# Reading a minibinder's interface with bacterial phosphoglycolate phosphatase

The starting design is a helical minibinder of 74 residues that rests its second and third helices against the target, a bacterial phosphoglycolate phosphatase. All structures and binding effects described here are computed predictions, not measurements.

Target sequence: MTNKIDSIIFDLDGTLWDAAETVAKAWGAARKKVNFDIQEITPEKVRSIAGTQHNLIFDKLFPQLNQAQRQELMEVSGKEEMAHIRQHGGNLYEGLEETLAYLHDKYKLFIVSNCQDGYIEAFLEKHELGNYFGDFECSGRTGDSKDLNLKAIVERNNLQAPVYVGDTPGDLEASQKAGVPFIHAGYGYRDVDEYEHRLERISDLTTLF

Starting design: MSEEFSPEFRRQLARLEELMARFAETGSPESEDELRRYLQELIYNPALSKPERRVLGRYNLRYFRLVREAYARR

A model of the two together, with the target as the first chain:
């Protein structure tokens, strides 16, 4: 089904870029700074938990830790993530900027993510993509679930016909709860059973609407 | 300032700086709204060159920092 749309809202990790290598290195640095033993987390493990709200990740990965230890690890890991992302960035999916430039001339573009506060800004600053997006939101800033942040972006920007592009089952669920049609980034981290369209590469968006 | 910036874009940047300074000084909802509307108008202007768009990207990020700093003082 082809619909007239006015805007495209993107997830970040697994949709616009793959930062899992950088994040895994940041968590490795955090691991060395805490006074308790934890397992090393691989980039593949980072990809497997992508889409989880940042404040819940450490509960999921480290159930053996007590709450104070998880809180400390989350805080140290968050600081290391921001430092590593600002210094090194991540891997933009092939053709991303050219695709964004094309879409920006036709649609309003936004980002909604379950990342920590400041992570979207670090992405946009490091890769010089800030001009393409008119607004963004994340669970780390609001404390809200992705579906509520999607609704907030739609409402405060007066979007009439938005779509959401994401790569995980959690993105599908959030899109359904927000009443926004879902497009699956099939090149991303996870498989999804239901979508309006499936992308094999980000540039497929230039031919859908 | 780069020779590749149009005279119109240079005037737009000057106004954007004025609106930024006003919001930074007053912190008022009215100054924030005026700044936000003008910045969004420029961001969605299809006539801008790639270097001009990159400059606006830096202003867009600066805008969000200012808004967040204003909320932190409350």

On the binder's second helix, Arg36 hydrogen-bonds to the target's Asn157, while the backbone of Ile43 and the ring of Tyr44 meet the target's His104. On the third helix, Arg53 forms a salt bridge with the target's Asp105, Arg54 with Glu97 and Glu128, and Arg68 with Glu121. Arg68 also lies against the target's Phe136 and similarly charged Arg141.

Along that same helix, Asn60 hydrogen-bonds to the target backbone at Gly130 and Phe133. The binder's Leu61 rests on the target's Leu124 and Glu125, and its Phe64 covers the target's strand residues Asp135 and Phe136.

Each round edits the binder and is compared with the working design, the best one so far.

## Round 1

What does L39F, in the second helix, do to predicted binding?

Result: The modelled interaction gets much weaker, and the edit is dropped. Neither leucine nor phenylalanine makes steady contact with the target here, so contacts do not explain the loss. The larger ring may disturb the binder's own packing.

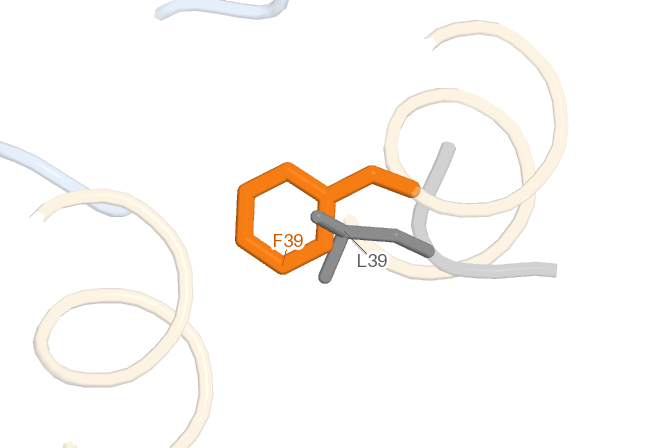
Close-up of L39F, with no target residue near enough to draw; close-ups show the old side chain in gray, the new in orange and target residues in blue. Each close-up shows one of several predicted models, with close polar atoms joined by dashes; the text goes by what most predictions agree on, which may be fewer bonds.

## Round 2

How does R54Q, in the third helix, fare?

Result: It is predicted to impair binding severely, so Arg54 stays. Arginine pairs with the target's Glu97 and Glu128, whereas neutral glutamine offers only a hydrogen bond to Glu128. This acidic patch appears to want a positive partner. The binder's Arg68 also ceases to crowd the target's Arg141, but any relief is evidently insufficient.

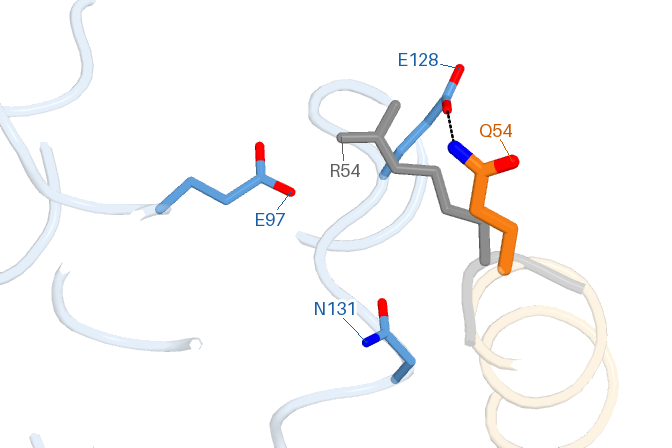
R54Q beside the target's Glu97, Glu128 and Asn131.

## Round 3

What follows from F64W, farther along the third helix?

Result: This variant is expected to be a weaker binder and is set aside. Tryptophan lies against the target's Asp135 and Phe136, just as phenylalanine does. Its extra bulk finds no new partner and may be harder to fit against the strand.

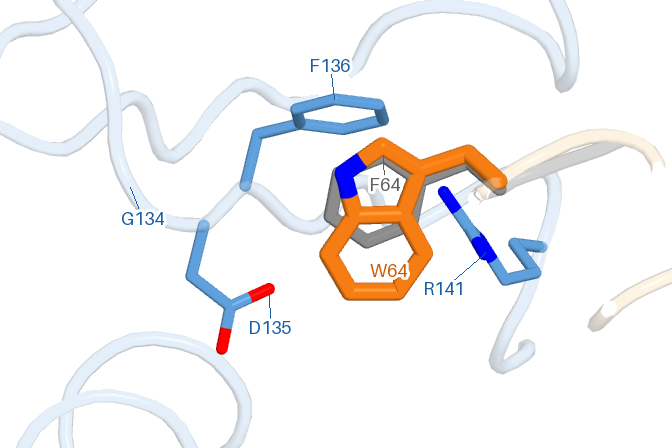
F64W with the target's Gly134, Asp135, Phe136 and Arg141.

## Round 4

How does the design respond to L61G, in the third helix?

Result: It is predicted to bind far worse, and Leu61 remains. Leucine sits against the target's Leu124 and Glu125; with glycine, the binder's placement is too uncertain to describe new contacts. Removing the side chain probably costs nonpolar packing, and glycine's flexibility may also loosen the helix.

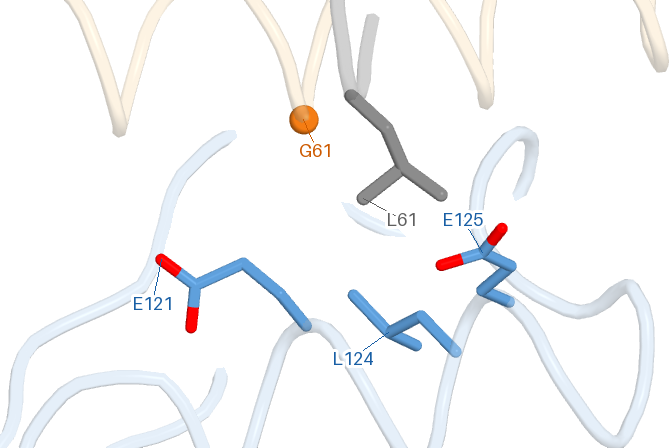
L61G opposite the target's Glu121, Leu124 and Glu125.

## Round 5

What happens with Y44W+R54K, one edit in each contacting helix?

Result: The modelled interaction gets stronger, and both edits enter the working design. Where Tyr44 meets only the target's His104, Trp44 also spreads across Lys108, Leu109, Phe110 and Gly134. Lys54 keeps the salt bridge to the target's Glu97 and trades the one to Glu128 for a hydrogen bond with that residue's backbone. The binder's Gln40 gains a hydrogen bond to the backbone of the target's Gly134.

A broader ring alongside a preserved positive charge is a plausible explanation, though neither edit can be credited alone.

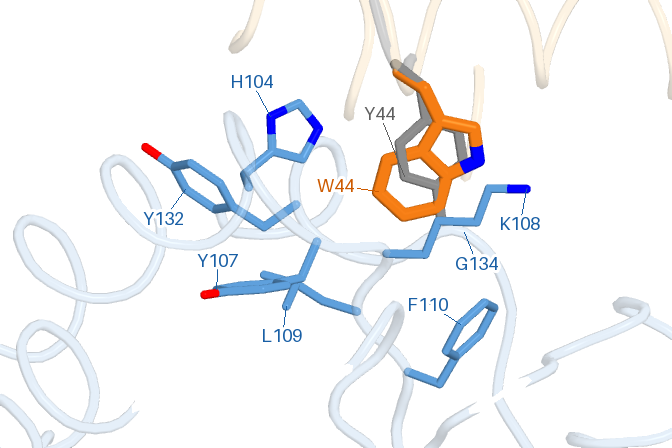
Y44W among the target's His104, Lys108, Leu109, Phe110 and Gly134.

## Round 6

What is the effect of F64Y?

Result: Predicted binding is essentially unchanged, so Phe64 stays. Tyrosine keeps a ring against the target's Phe136 and hydrogen-bonds to Asp135 instead of simply resting on it. The binder's Leu61 also reaches the target's Glu121. A new hydrogen bond need not bring a net gain, perhaps because polar groups must shed water to form it.

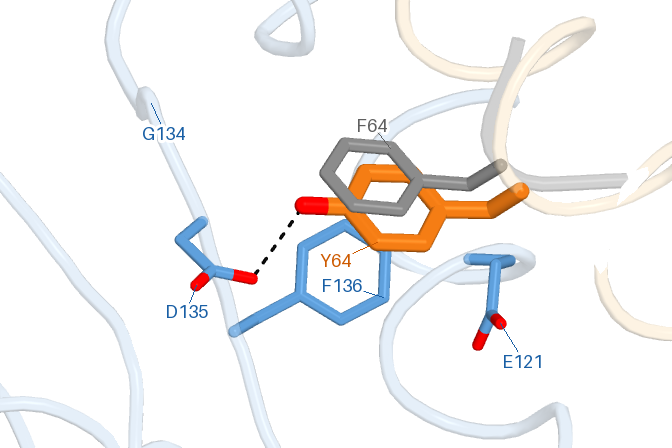
F64Y near the target's Glu121, Asp135 and Phe136.

## Round 7

How does R36A+K54G compare with the working design?

Result: The pair is predicted to diminish binding sharply and is discarded. In the working design, Arg36 has a salt bridge with the target's Asp135 and a hydrogen bond to Asn157, while Lys54 holds Glu97 and the Glu128 backbone. Neither replacement makes steady contact, and the binder's Arg65 loses its salt bridge to the target's Glu125 too. Lost charge pairing is a likely cause, but each edit's share is unknown.

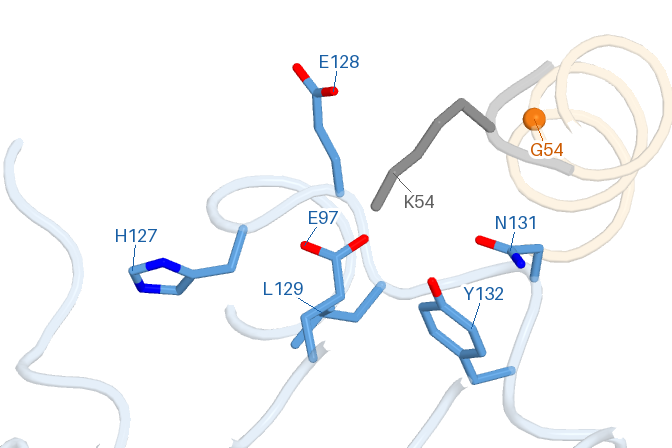
K54G facing the target's Glu97, Glu128 and Asn131.

## Round 8

What comes of R36N+Q40I, both in the second helix?

Result: A much weaker binder is expected, and neither edit is kept. Asn36, shorter and uncharged, loses arginine's hold on the target's Asp135 and Asn157. Ile40 touches the target's Gly134, but its side chain cannot make glutamine's hydrogen bond to that backbone. Nonpolar contact seems a poor substitute for these polar links.

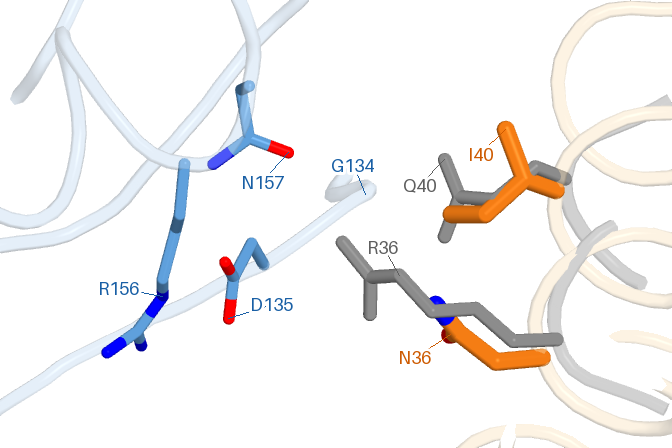
R36N+Q40I with the target's Gly134, Asp135, Arg156 and Asn157.

## Round 9

Where does Q40L+G57Q leave the design?

Result: It is predicted to bind worse, so the working design stands. Leu40 replaces the hydrogen bond to the target's Gly134 with simple packing. In the third helix, Gly57 only grazes the target's Gly130 and Asn131, whereas Gln57 presses against them and Glu128. The lost hydrogen bond, crowding at position 57, or both could be responsible.

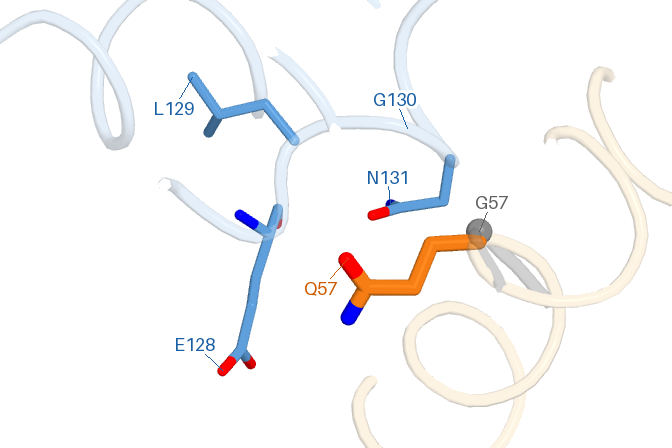
G57Q beside the target's Glu128, Gly130 and Asn131.

## Round 10

What does Y63I+R68K, in the third helix, bring?

Result: The pair is predicted to boost binding and is carried forward. Position 63 has no steady target contact before or after. Arg68 pairs with the target's Glu121, hydrogen-bonds to the Phe136 backbone and rests on Phe136 and Arg141, but sits near the positive charges of Arg141 and Arg156. Lys68 pairs with the target's Asp117 and Glu121 without that crowding of like charges.

Meanwhile, the binder's Leu61 gains contact with the target's Glu121 and Phe136, and its Arg36 loses the hydrogen bond to Asn157. Better charge matching may explain the gain, although Y63I could contribute indirectly.

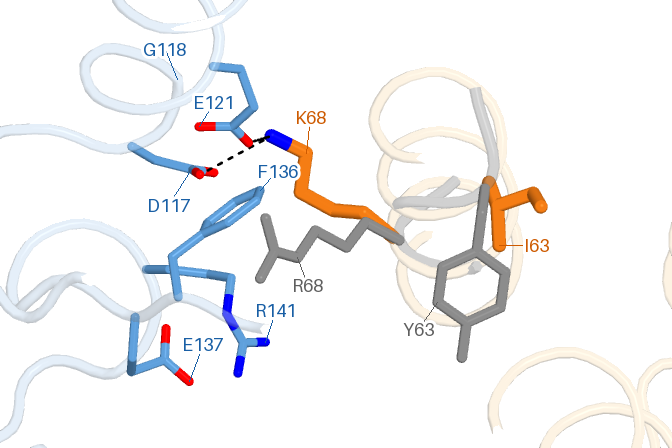
Y63I+R68K with the target's Asp117, Glu121, Phe136 and Arg141.

## Round 11

How does F64H perform?

Result: The modelled interaction holds about level, and Phe64 is retained. Phenylalanine now lies against the target's Glu121 and Phe136, while histidine touches only Phe136. Taken with the tyrosine result, this suggests that a single aromatic ring suffices, even a fairly polar one.

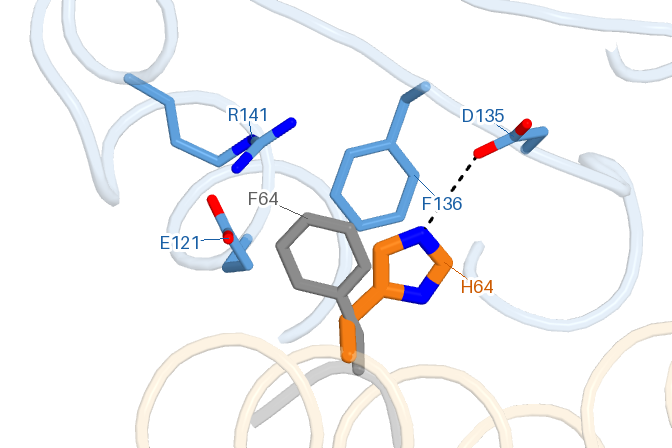
F64H near the target's Glu121, Asp135, Phe136 and Arg141.

## Round 12

What does Q40S+K54H do?

Result: It is predicted to impair binding greatly and is not adopted. Gln40 hydrogen-bonds to the target's Gly134 backbone and Asn157, whereas the short Ser40 makes no steady contact. His54, probably mostly uncharged, merely brushes the target's Glu128 and loses lysine's salt bridge to Glu97. This agrees with round 2, though either edit may contribute.

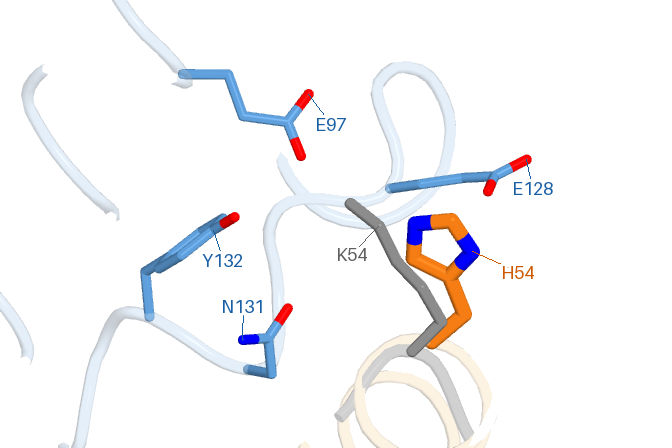
K54H opposite the target's Glu97, Glu128 and Asn131.

## Round 13

What is the outcome of Q40E+F64W?

Result: The modelled interaction gets weaker, and both edits are dropped. Glu40 resembles glutamine in shape, but cannot donate a hydrogen bond to a backbone carbonyl, and the links to the target's Gly134 and Asn157 disappear. Trp64 meets the same target residues as phenylalanine, Glu121 and Phe136. Since F64W alone is unfavorable in round 3, the loss cannot be pinned on Q40E.

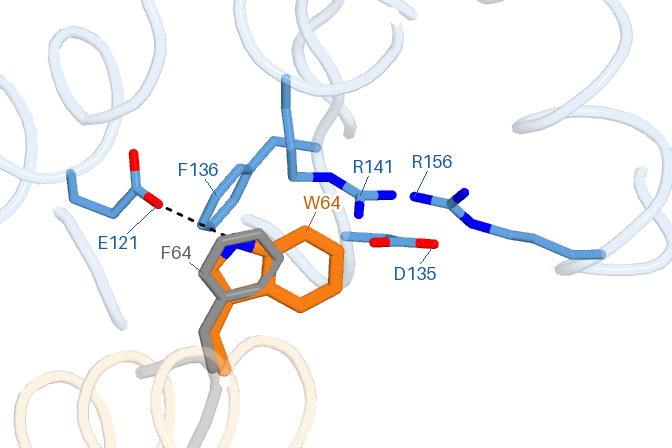
F64W among the target's Glu121, Asp135, Phe136 and Arg141.

## Round 14

How does R36N+F64M turn out?

Result: This design is predicted to bind much worse and is set aside. Asn36 gives up the salt bridge to the target's Asp135, although it also removes a positive charge from beside Arg156. The flexible Met64 keeps contact with the target's Phe136 but not Glu121, and the binder's Gln40 loses its hydrogen bond to Asn157. Every variant lacking Arg36 fares badly, but each carries a second edit.

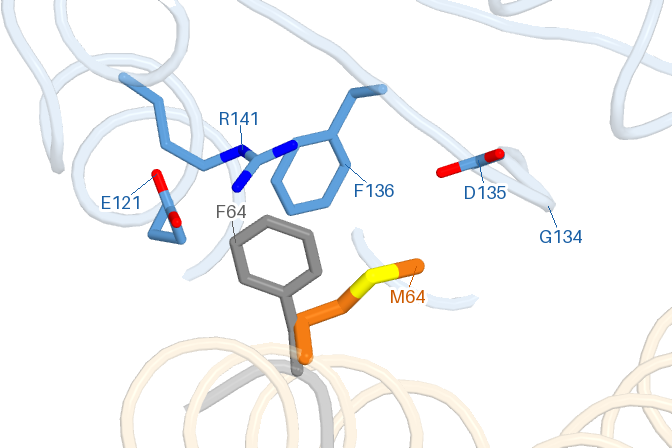
F64M with the target's Glu121, Asp135, Phe136 and Arg141.

## Round 15

What effect does L56I, in the third helix, have?

Result: It is predicted to improve binding and joins the working design. Neither side chain makes steady contact with the target, and the binder's Arg53 loses a hydrogen bond to the target's His104. The contacts leave this gain unexplained; altered packing within the binder is one possibility.

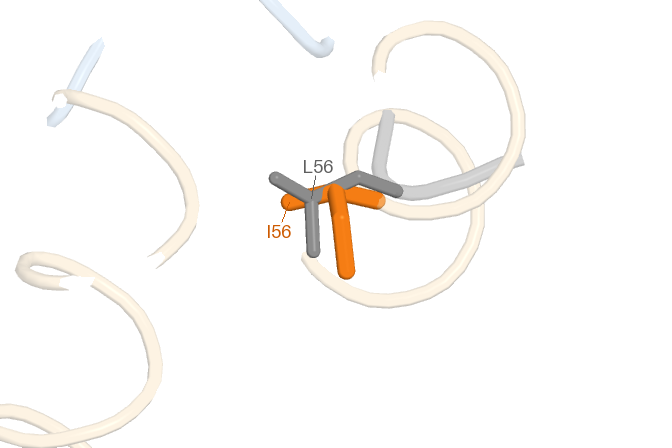
Close-up of L56I, with no target residue near enough to draw.

## The final design

The best design overall carries Y44W+R54K+L56I+Y63I+R68K. It is expected to be a far stronger binder than the starting design, and its interface is predicted with confidence.

Final design: MSEEFSPEFRRQLARLEELMARFAETGSPESEDELRRYLQELIWNPALSKPERKVIGRYNLRIFRLVKEAYARR

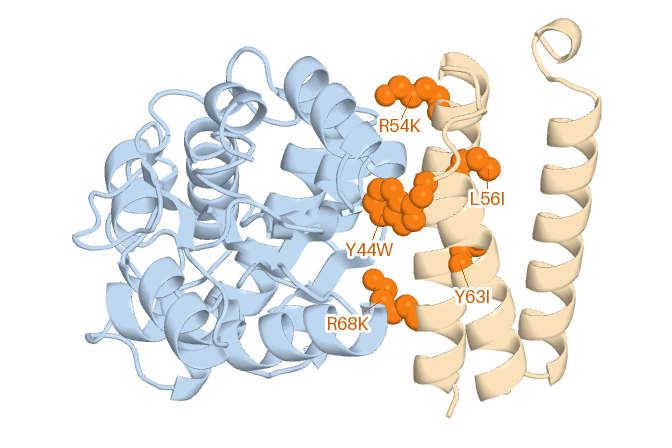
The whole final complex, with the target in pale blue, the binder in pale orange and side chains that differ from the start as orange spheres.

## What this target wants from a binder

The predictions favor long, positively charged side chains facing the target's acidic residues. Binder position 54, opposite Glu97 and Glu128, is the clearest case. In the final model, the binder's Arg53 also pairs with Asp105, Arg65 with Glu125, and Lys68 with Asp117 and Glu121. Arg36 seems worth keeping, though it is never edited alone and is not among the final contacts.

For packing, the predictions favor leucine at binder position 61, against the target's Leu124 and Phe136, and a single aromatic ring at 64, also against Phe136. The best design places a broad tryptophan at 44, over the target's His104, Lys108 and Leu109. Hydrogen bonds complete the interface: the binder's Gln40 reaches the target's Gly134 backbone and Asn157, the Ile43 backbone meets His104, and Asn60, never edited, holds the backbone of Gly130 and Phe133.

The predictions argue against losing the charge at binder position 54, and against glycine at 61, tryptophan at 64 or phenylalanine at 39. Replacing Gln40 or enlarging Gly57 looks unpromising, on evidence from paired edits only. Positions without steady target contact also deserve attention, since the predictions favor isoleucine over leucine at 56.